# Design review: a nanobody against a Bacteroidota acyl carrier protein

The target is an acyl carrier protein from Bacteroidota, or possibly one domain of it. The site is largely helical, with exposed hydrophobic side chains bordered by acidic ones.

Target sequence: MENKTNQRTLYKVLRKTGVRRDRIKLEASFTDDLNFDQVDWALFVFYLEGLFKIQLEDQEITELSLVNDTLEIVNKRTKVEFS

Starting nanobody (VHH, 116 residues): EVQLVESGGGQVETGGSLRLSCQASGSTSKKTFLAWFRQRPGKEREFVATINRRGSRTTYGSSVKGRFTISRDNAKSTVYLQMNSLKPEDTAVYYCYAMRNKVFSWGQGTQVTVSS

Folding the sequences together gives this model.
Amino acid sequence: MENKTNQRTLYKVLRKTGVRRDRIKLEASFTDDLNFDQVDWALFVFYLEGLFKIQLEDQEITELSLVNDTLEIVNKRTKVEFS
Amino acid sequence: EVQLVESGGGQVETGGSLRLSCQASGSTSKKTFLAWFRQRPGKEREFVATINRRGSRTTYGSSVKGRFTISRDNAKSTVYLQMNSLKPEDTAVYYCYAMRNKVFSWGQGTQVTVSS
Repeated sequence: MENKTNQRTLYKVLRKTGVRRDRIKLEASFTDDLNFDQVDWALFVFYLEGLFKIQLEDQEITELSLVNDTLEIVNKRTKVEFS
Repeated sequence: EVQLVESGGGQVETGGSLRLSCQASGSTSKKTFLAWFRQRPGKEREFVATINRRGSRTTYGSSVKGRFTISRDNAKSTVYLQMNSLKPEDTAVYYCYAMRNKVFSWGQGTQVTVSS
């Protein structure tokens, strides 16, 4: 539930950024598959931080390559611990 | 480091027009992304319009689409927001926003007031 909720929210962020639903996959590259330019990056980060109520470090943004990289970051910040 | 100066705000009647300007300084113009956001009274900041560095791609918030036009002049490092058919709901502080590499910058804001 929790990880699927974060994935749904991330996909919502991508749709708000302007990515068509049929292009959204965890393995998609922001640059190569989604064709992100500076407009897309700025909108993506704005909506991501707003919807998840987090603040990304500049290094975290620079290191993003795949959609899944983002999911990993948000999962760490909202992860429910398992024993 | 990017410094942003907004201008062009003011009071206008419903149906009127205003043109906002945002000039960026201390940056290389081709690497600076510029956008407009606004904050209406009692609301969170919301996206208004953005334009890529070449000026070839624009995106608008749904509430302003068809009424507002964003453009840029890279020689002057300036981005413009032409606001037509203004409504009282457009009353807000309008902020210029820039991202260059790892640095986010907001302008001080310019007040737009649309009277009925």

All structures and outcomes here are model predictions, so experiments could tell a different story. Numbering runs sequentially along each chain and follows no antibody scheme. Each round mutates the reference, meaning the best binder so far.

Initially, binder F33 lies against target Q38, V39 and A42, while framework F37 and F47 cover target F46 and L43. Binder R57 pairs with target D37, and CDR3 reaches target W41, A42, V45, I61 and T62.

## The loop edges

Round 1 makes K30R and I51V, a pair predicted to be neutral and not kept. Position 30 stays off the target and the new valine only grazes target V39, so these conservative swaps hardly alter the interface.

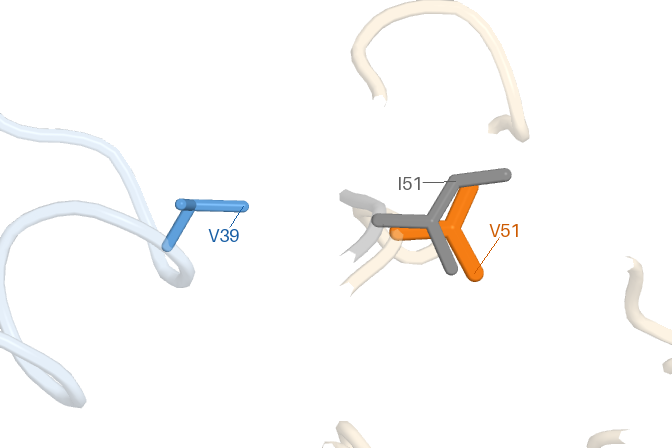
I51V beside target V39, with the old side chain gray, the new one orange and the target blue. Dashes in these pictures mark polar contacts in a single prediction; only those that persist from model to model count as bonds in the text.

With K30S and K102G, round 2 ranks lower. Binder K102 rests on target T62 in the reference, whereas the variant cannot be placed reliably. Glycine may sacrifice that packing and loosen CDR3, but its effect is not isolated.

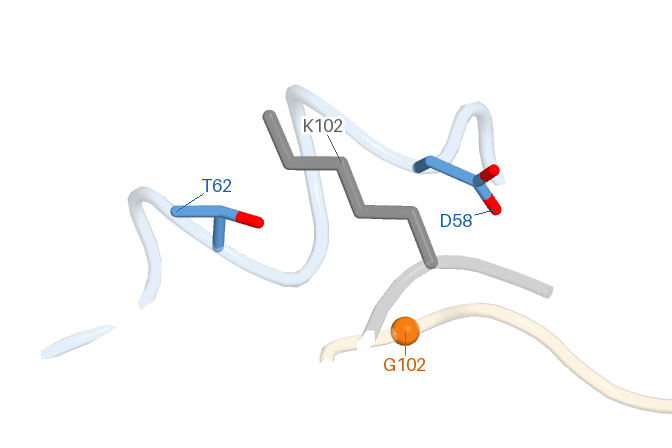
K102G laid onto the reference pose, with target D58 and T62.

Round 3, K31R with N52D, is predicted to be deleterious. Neither original residue holds a steady contact, and the variant's pose is uncertain. Repulsion between the new aspartate and nearby target D37 is one possible cause.

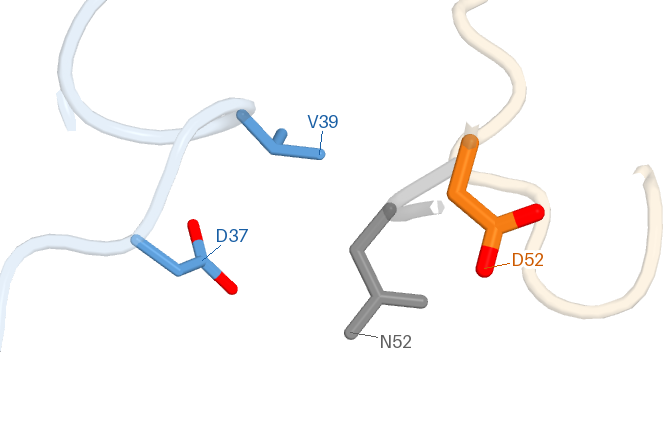
N52D with target D37 and V39.

Round 4 combines R57H and K102S and ranks lower, with no dependable pose. Histidine is shorter than arginine and mostly uncharged, so it probably forfeits the salt bridge to target D37, while serine offers target T62 less surface than lysine. Either could matter.

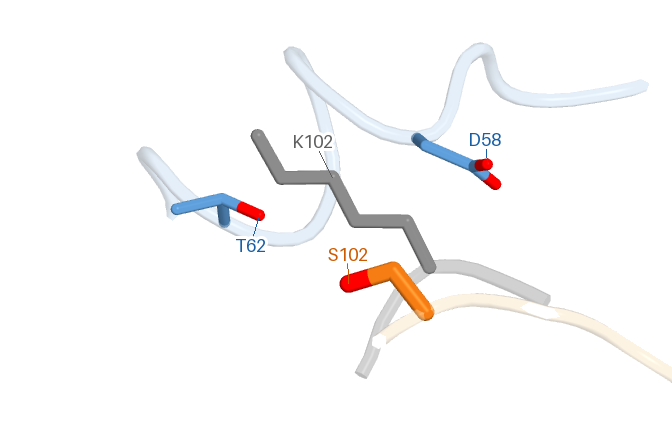
K102S laid onto the reference pose, with target D58 and T62.

## CDR1 and CDR3 along the central helix

In round 5, K31L and F33P are predicted to be beneficial, and both enter the reference. Position 31 makes no steady contact either way, and proline gives up the phenylalanine's packing on target Q38, V39 and A42. Meanwhile binder L34 gains target Q38, binder T50 gains target L43, and binder F104 loses target I61. A smaller, stiffer residue may let its neighbors settle against the helix, though neither mutation can be credited alone.

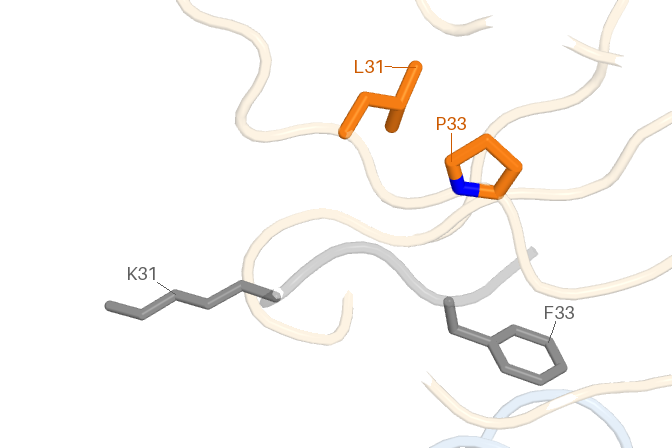
F33P and K31L, with the old binder laid onto the new pose.

T32Y, in round 6, ranks about level and is left behind. Neither threonine nor the larger tyrosine engages the target steadily.

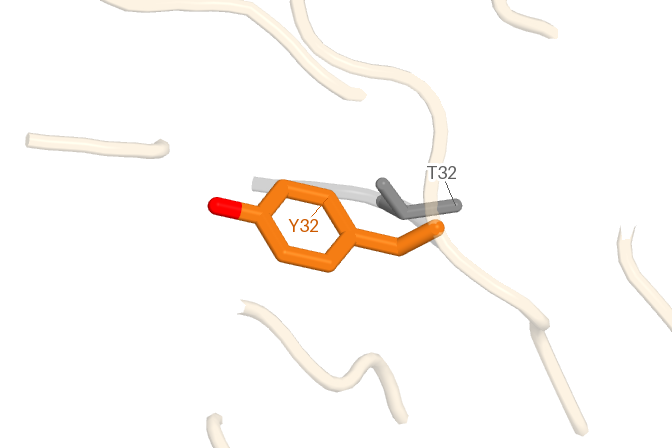
T32Y, with no target residue near enough to draw.

Round 7 introduces Y97S and F104K and ranks far lower. In the reference, binder Y97 covers target A42, and binder F104 sits on target W41, A42 and V45. The variant has no reliable placement, plausibly because a small polar residue and a charged one suit this hydrophobic patch poorly.

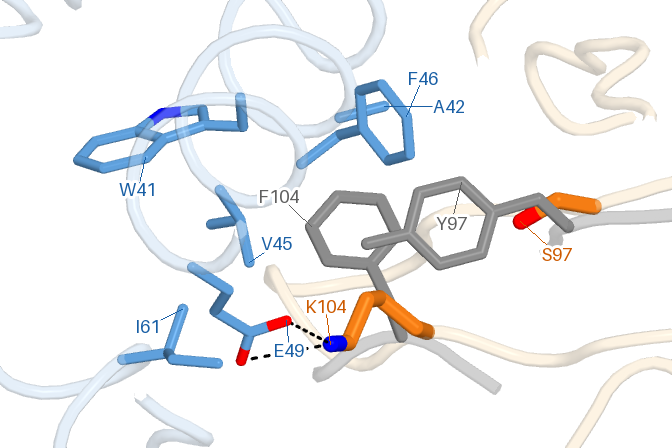
F104K and Y97S with target W41, A42, V45, F46, E49 and I61.

L34F with F104L, round 8, is predicted to be deleterious. The pose becomes uncertain although both positions stay hydrophobic, which suggests that shape matters. Phenylalanine may crowd target Q38, or leucine may cover less of the patch around target W41.

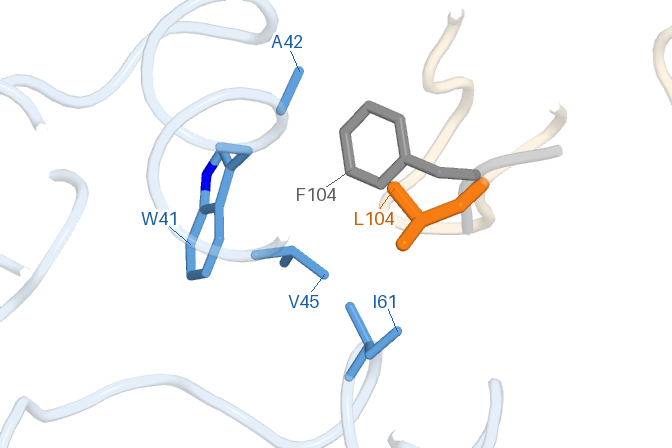
F104L with target W41, A42, V45 and I61.

## The surfaces around target V39 and D58

Round 9 makes T59R, which ranks higher and is carried forward. Threonine only brushes target V39, whereas arginine lies along target V39 and L43 and hydrogen bonds to the backbone of target T17. The gain likely reflects both parts of arginine: a long aliphatic stem for packing and a polar tip that can reach a backbone carbonyl.

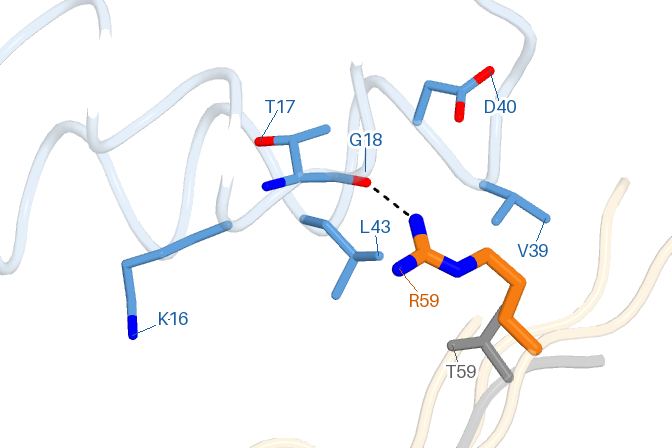
T59R with target K16, T17, G18, V39, D40 and L43.

Round 10 pairs T50A with V103G, is predicted to be strongly beneficial, and becomes the reference. Alanine keeps the contact with target V39, while glycine trades valine's packing on target D58 for a light touch on D58 and I61. Binder R100 gains a salt bridge to target D58, and binder K102 loses its packing on target W41 and its hydrogen bonds to the target backbone at T62 and L64. Glycine may let CDR3 rearrange around the acid, but the alanine could also contribute.

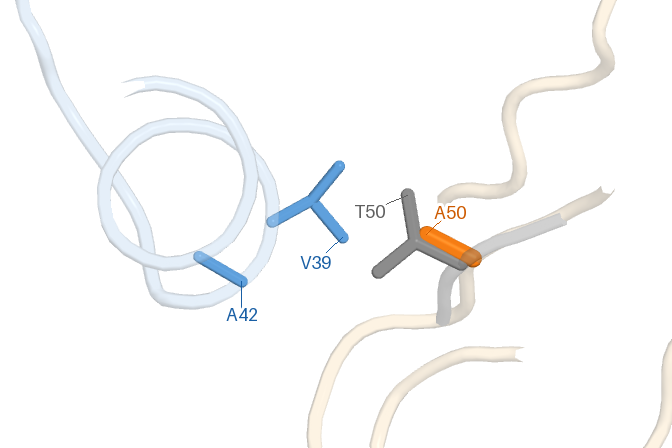
T50A with target V39 and A42.

## Target Q38 and its neighbors

M99F alone, in round 11, ranks far lower. Methionine fits against target Q38, which phenylalanine scarcely reaches. A flexible, unbranched chain seems to suit this space better than a rigid ring.

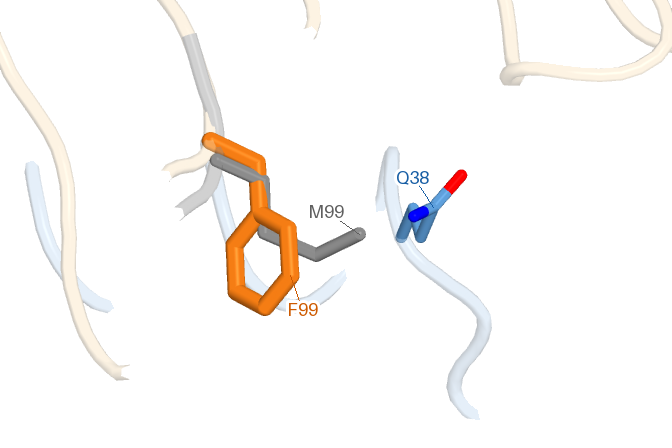
M99F beside target Q38.

Round 12 combines A50T and M99F and is predicted to be strongly deleterious. Position 50 keeps its contact with target V39, while position 99 loses target Q38. Since M99F alone causes a large drop, this says little about threonine versus alanine.

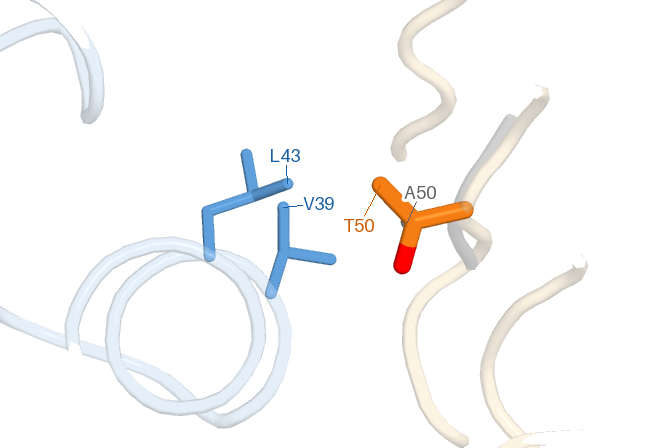
A50T with target V39 and L43.

In round 13, P33L and N101R rank far lower. Neither original residue has a steady target contact and the variant cannot be placed with confidence, so contacts offer no explanation. Proline may be holding CDR1 in a useful shape.

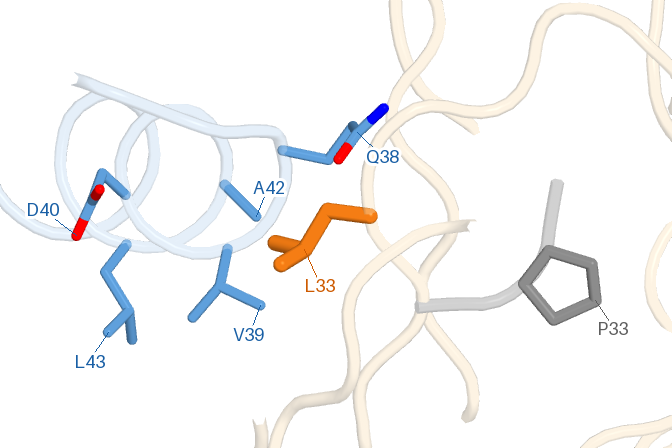
P33L laid onto the reference pose, with target Q38, V39, D40, A42 and L43.

Round 14, R53L, is predicted to be neutral and is not adopted. Both side chains merely skim target Q38, so the charge here appears dispensable.

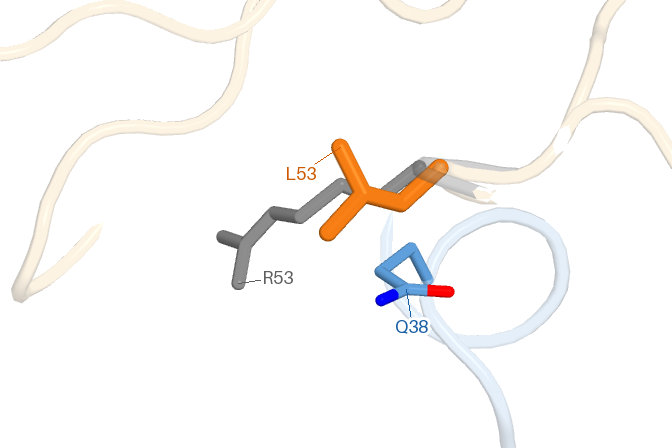
R53L beside target Q38.

R59T with M99F ranks far lower in round 15. Threonine gives up the hydrogen bonds to the target backbone at K16 and T17, the packing on target L43 and most of that on V39. Phenylalanine only grazes target Q38. The losses at position 59 agree with round 9, although M99F could explain the drop by itself.

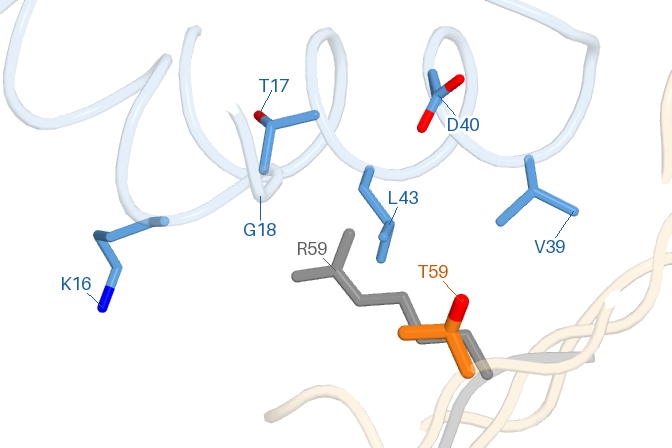
R59T with target K16, T17, G18, V39, D40 and L43.

## The acidic rim and the patch at target W41

Round 16 tries R57Y, which ranks about the same and leaves the reference unchanged. Arginine forms salt bridges with target D37 and D40. Tyrosine keeps the packing on target D37 and V39 and hydrogen bonds to D40, apparently enough to stand in for the positive charge.

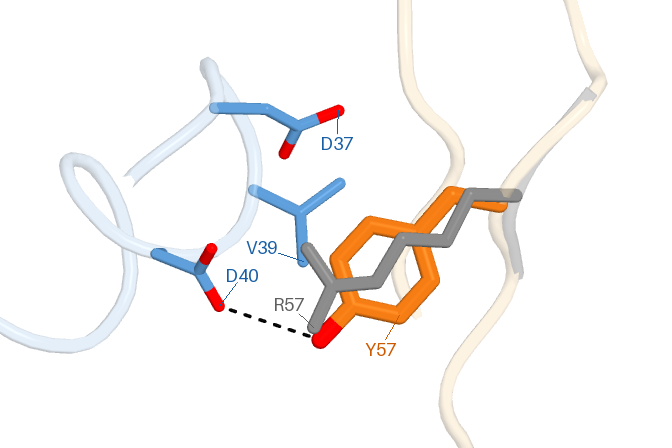
R57Y with target D37, V39 and D40.

F104N, in round 17, is predicted to be strongly deleterious. Asparagine holds none of the ring's contacts with target W41, A42 and V45, the pose shifts, and binder M99 leaves target Q38. This single mutation suggests that the ring helps seat the whole binder.

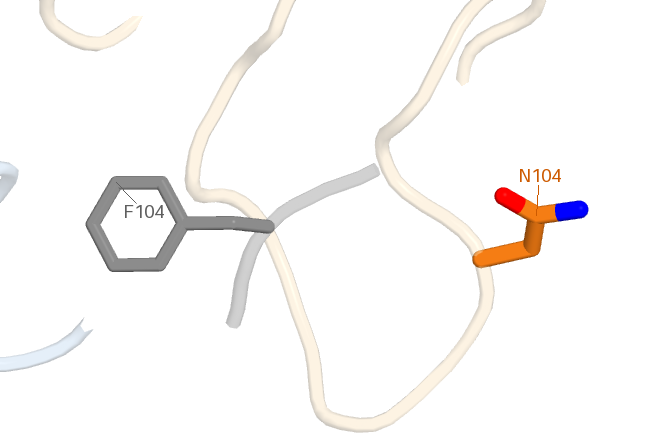
F104N, with the old binder laid onto the new pose.

Round 18 makes N101R and F104Y, together predicted to be neutral and not retained. Tyrosine preserves the ring's contacts and adds target I61, while position 101 stays off the target. That tolerance of N101R points to P33L as the likelier cause of the drop in round 13.

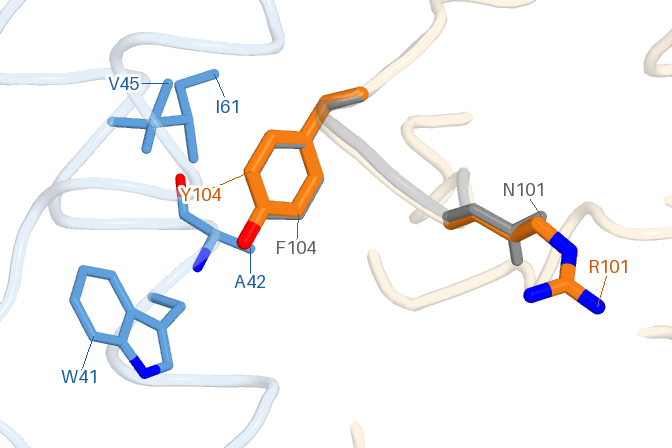
F104Y and N101R with target W41, A42, V45 and I61.

With R57E and F104H, round 19 ranks far lower. Glutamate replaces the salt bridges with a negative charge near target D37, and histidine leaves the hydrophobic patch, just brushing target E49. Binder L34 and M99 lose target Q38 to binder P33, and binder M99 replaces Y97 on target A42. Repulsion and lost packing probably both contribute.

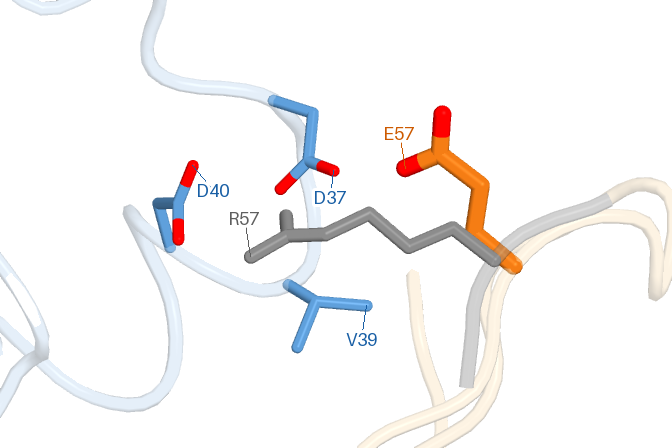
R57E with target D37, V39 and D40.

## The whole interface

The best design is the round 10 reference, carrying K31L, F33P, T50A, T59R and V103G. It ranks far higher than the start, and its interface is predicted with confidence.

Final sequence: EVQLVESGGGQVETGGSLRLSCQASGSTSKLTPLAWFRQRPGKEREFVAAINRRGSRTRYGSSVKGRFTISRDNAKSTVYLQMNSLKPEDTAVYYCYAMRNKGFSWGQGTQVTVSS

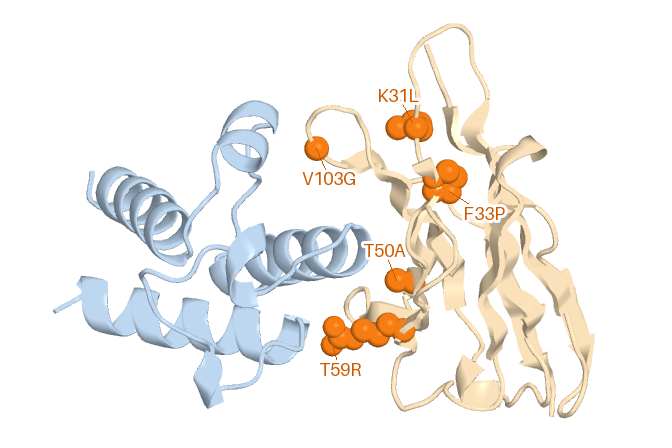
The final complex, with the target pale blue, the binder pale orange and the side chains that differ from the start as orange spheres.

The predictions favor a binder that covers the target's hydrophobic helix face. Binder position 104 calls for phenylalanine or tyrosine over target W41, A42 and V45, and position 99 does better with flexible methionine than with phenylalanine against target Q38. Binder L34 and Y97 add packing, though neither is tested alone. In the unmutated framework, F37, R45 and W106 surround target F46, F47 covers target L43, and E44 pairs with target K53.

At the rim, the predictions favor arginine at binder position 59, reaching the target backbone at K16 and T17, and arginine or tyrosine at binder position 57, facing target D37 and D40. Binder R100 supplies a salt bridge to target D58. Binder L31 with P33, and A50 with G103, are best kept as the pairs in which they arrive.

The clearest mutations to avoid are M99F and F104N. Paired mutations also argue, less directly, against acids at binder positions 52 and 57, lysine, histidine or leucine at 104, shortening K102, and replacing P33 with leucine.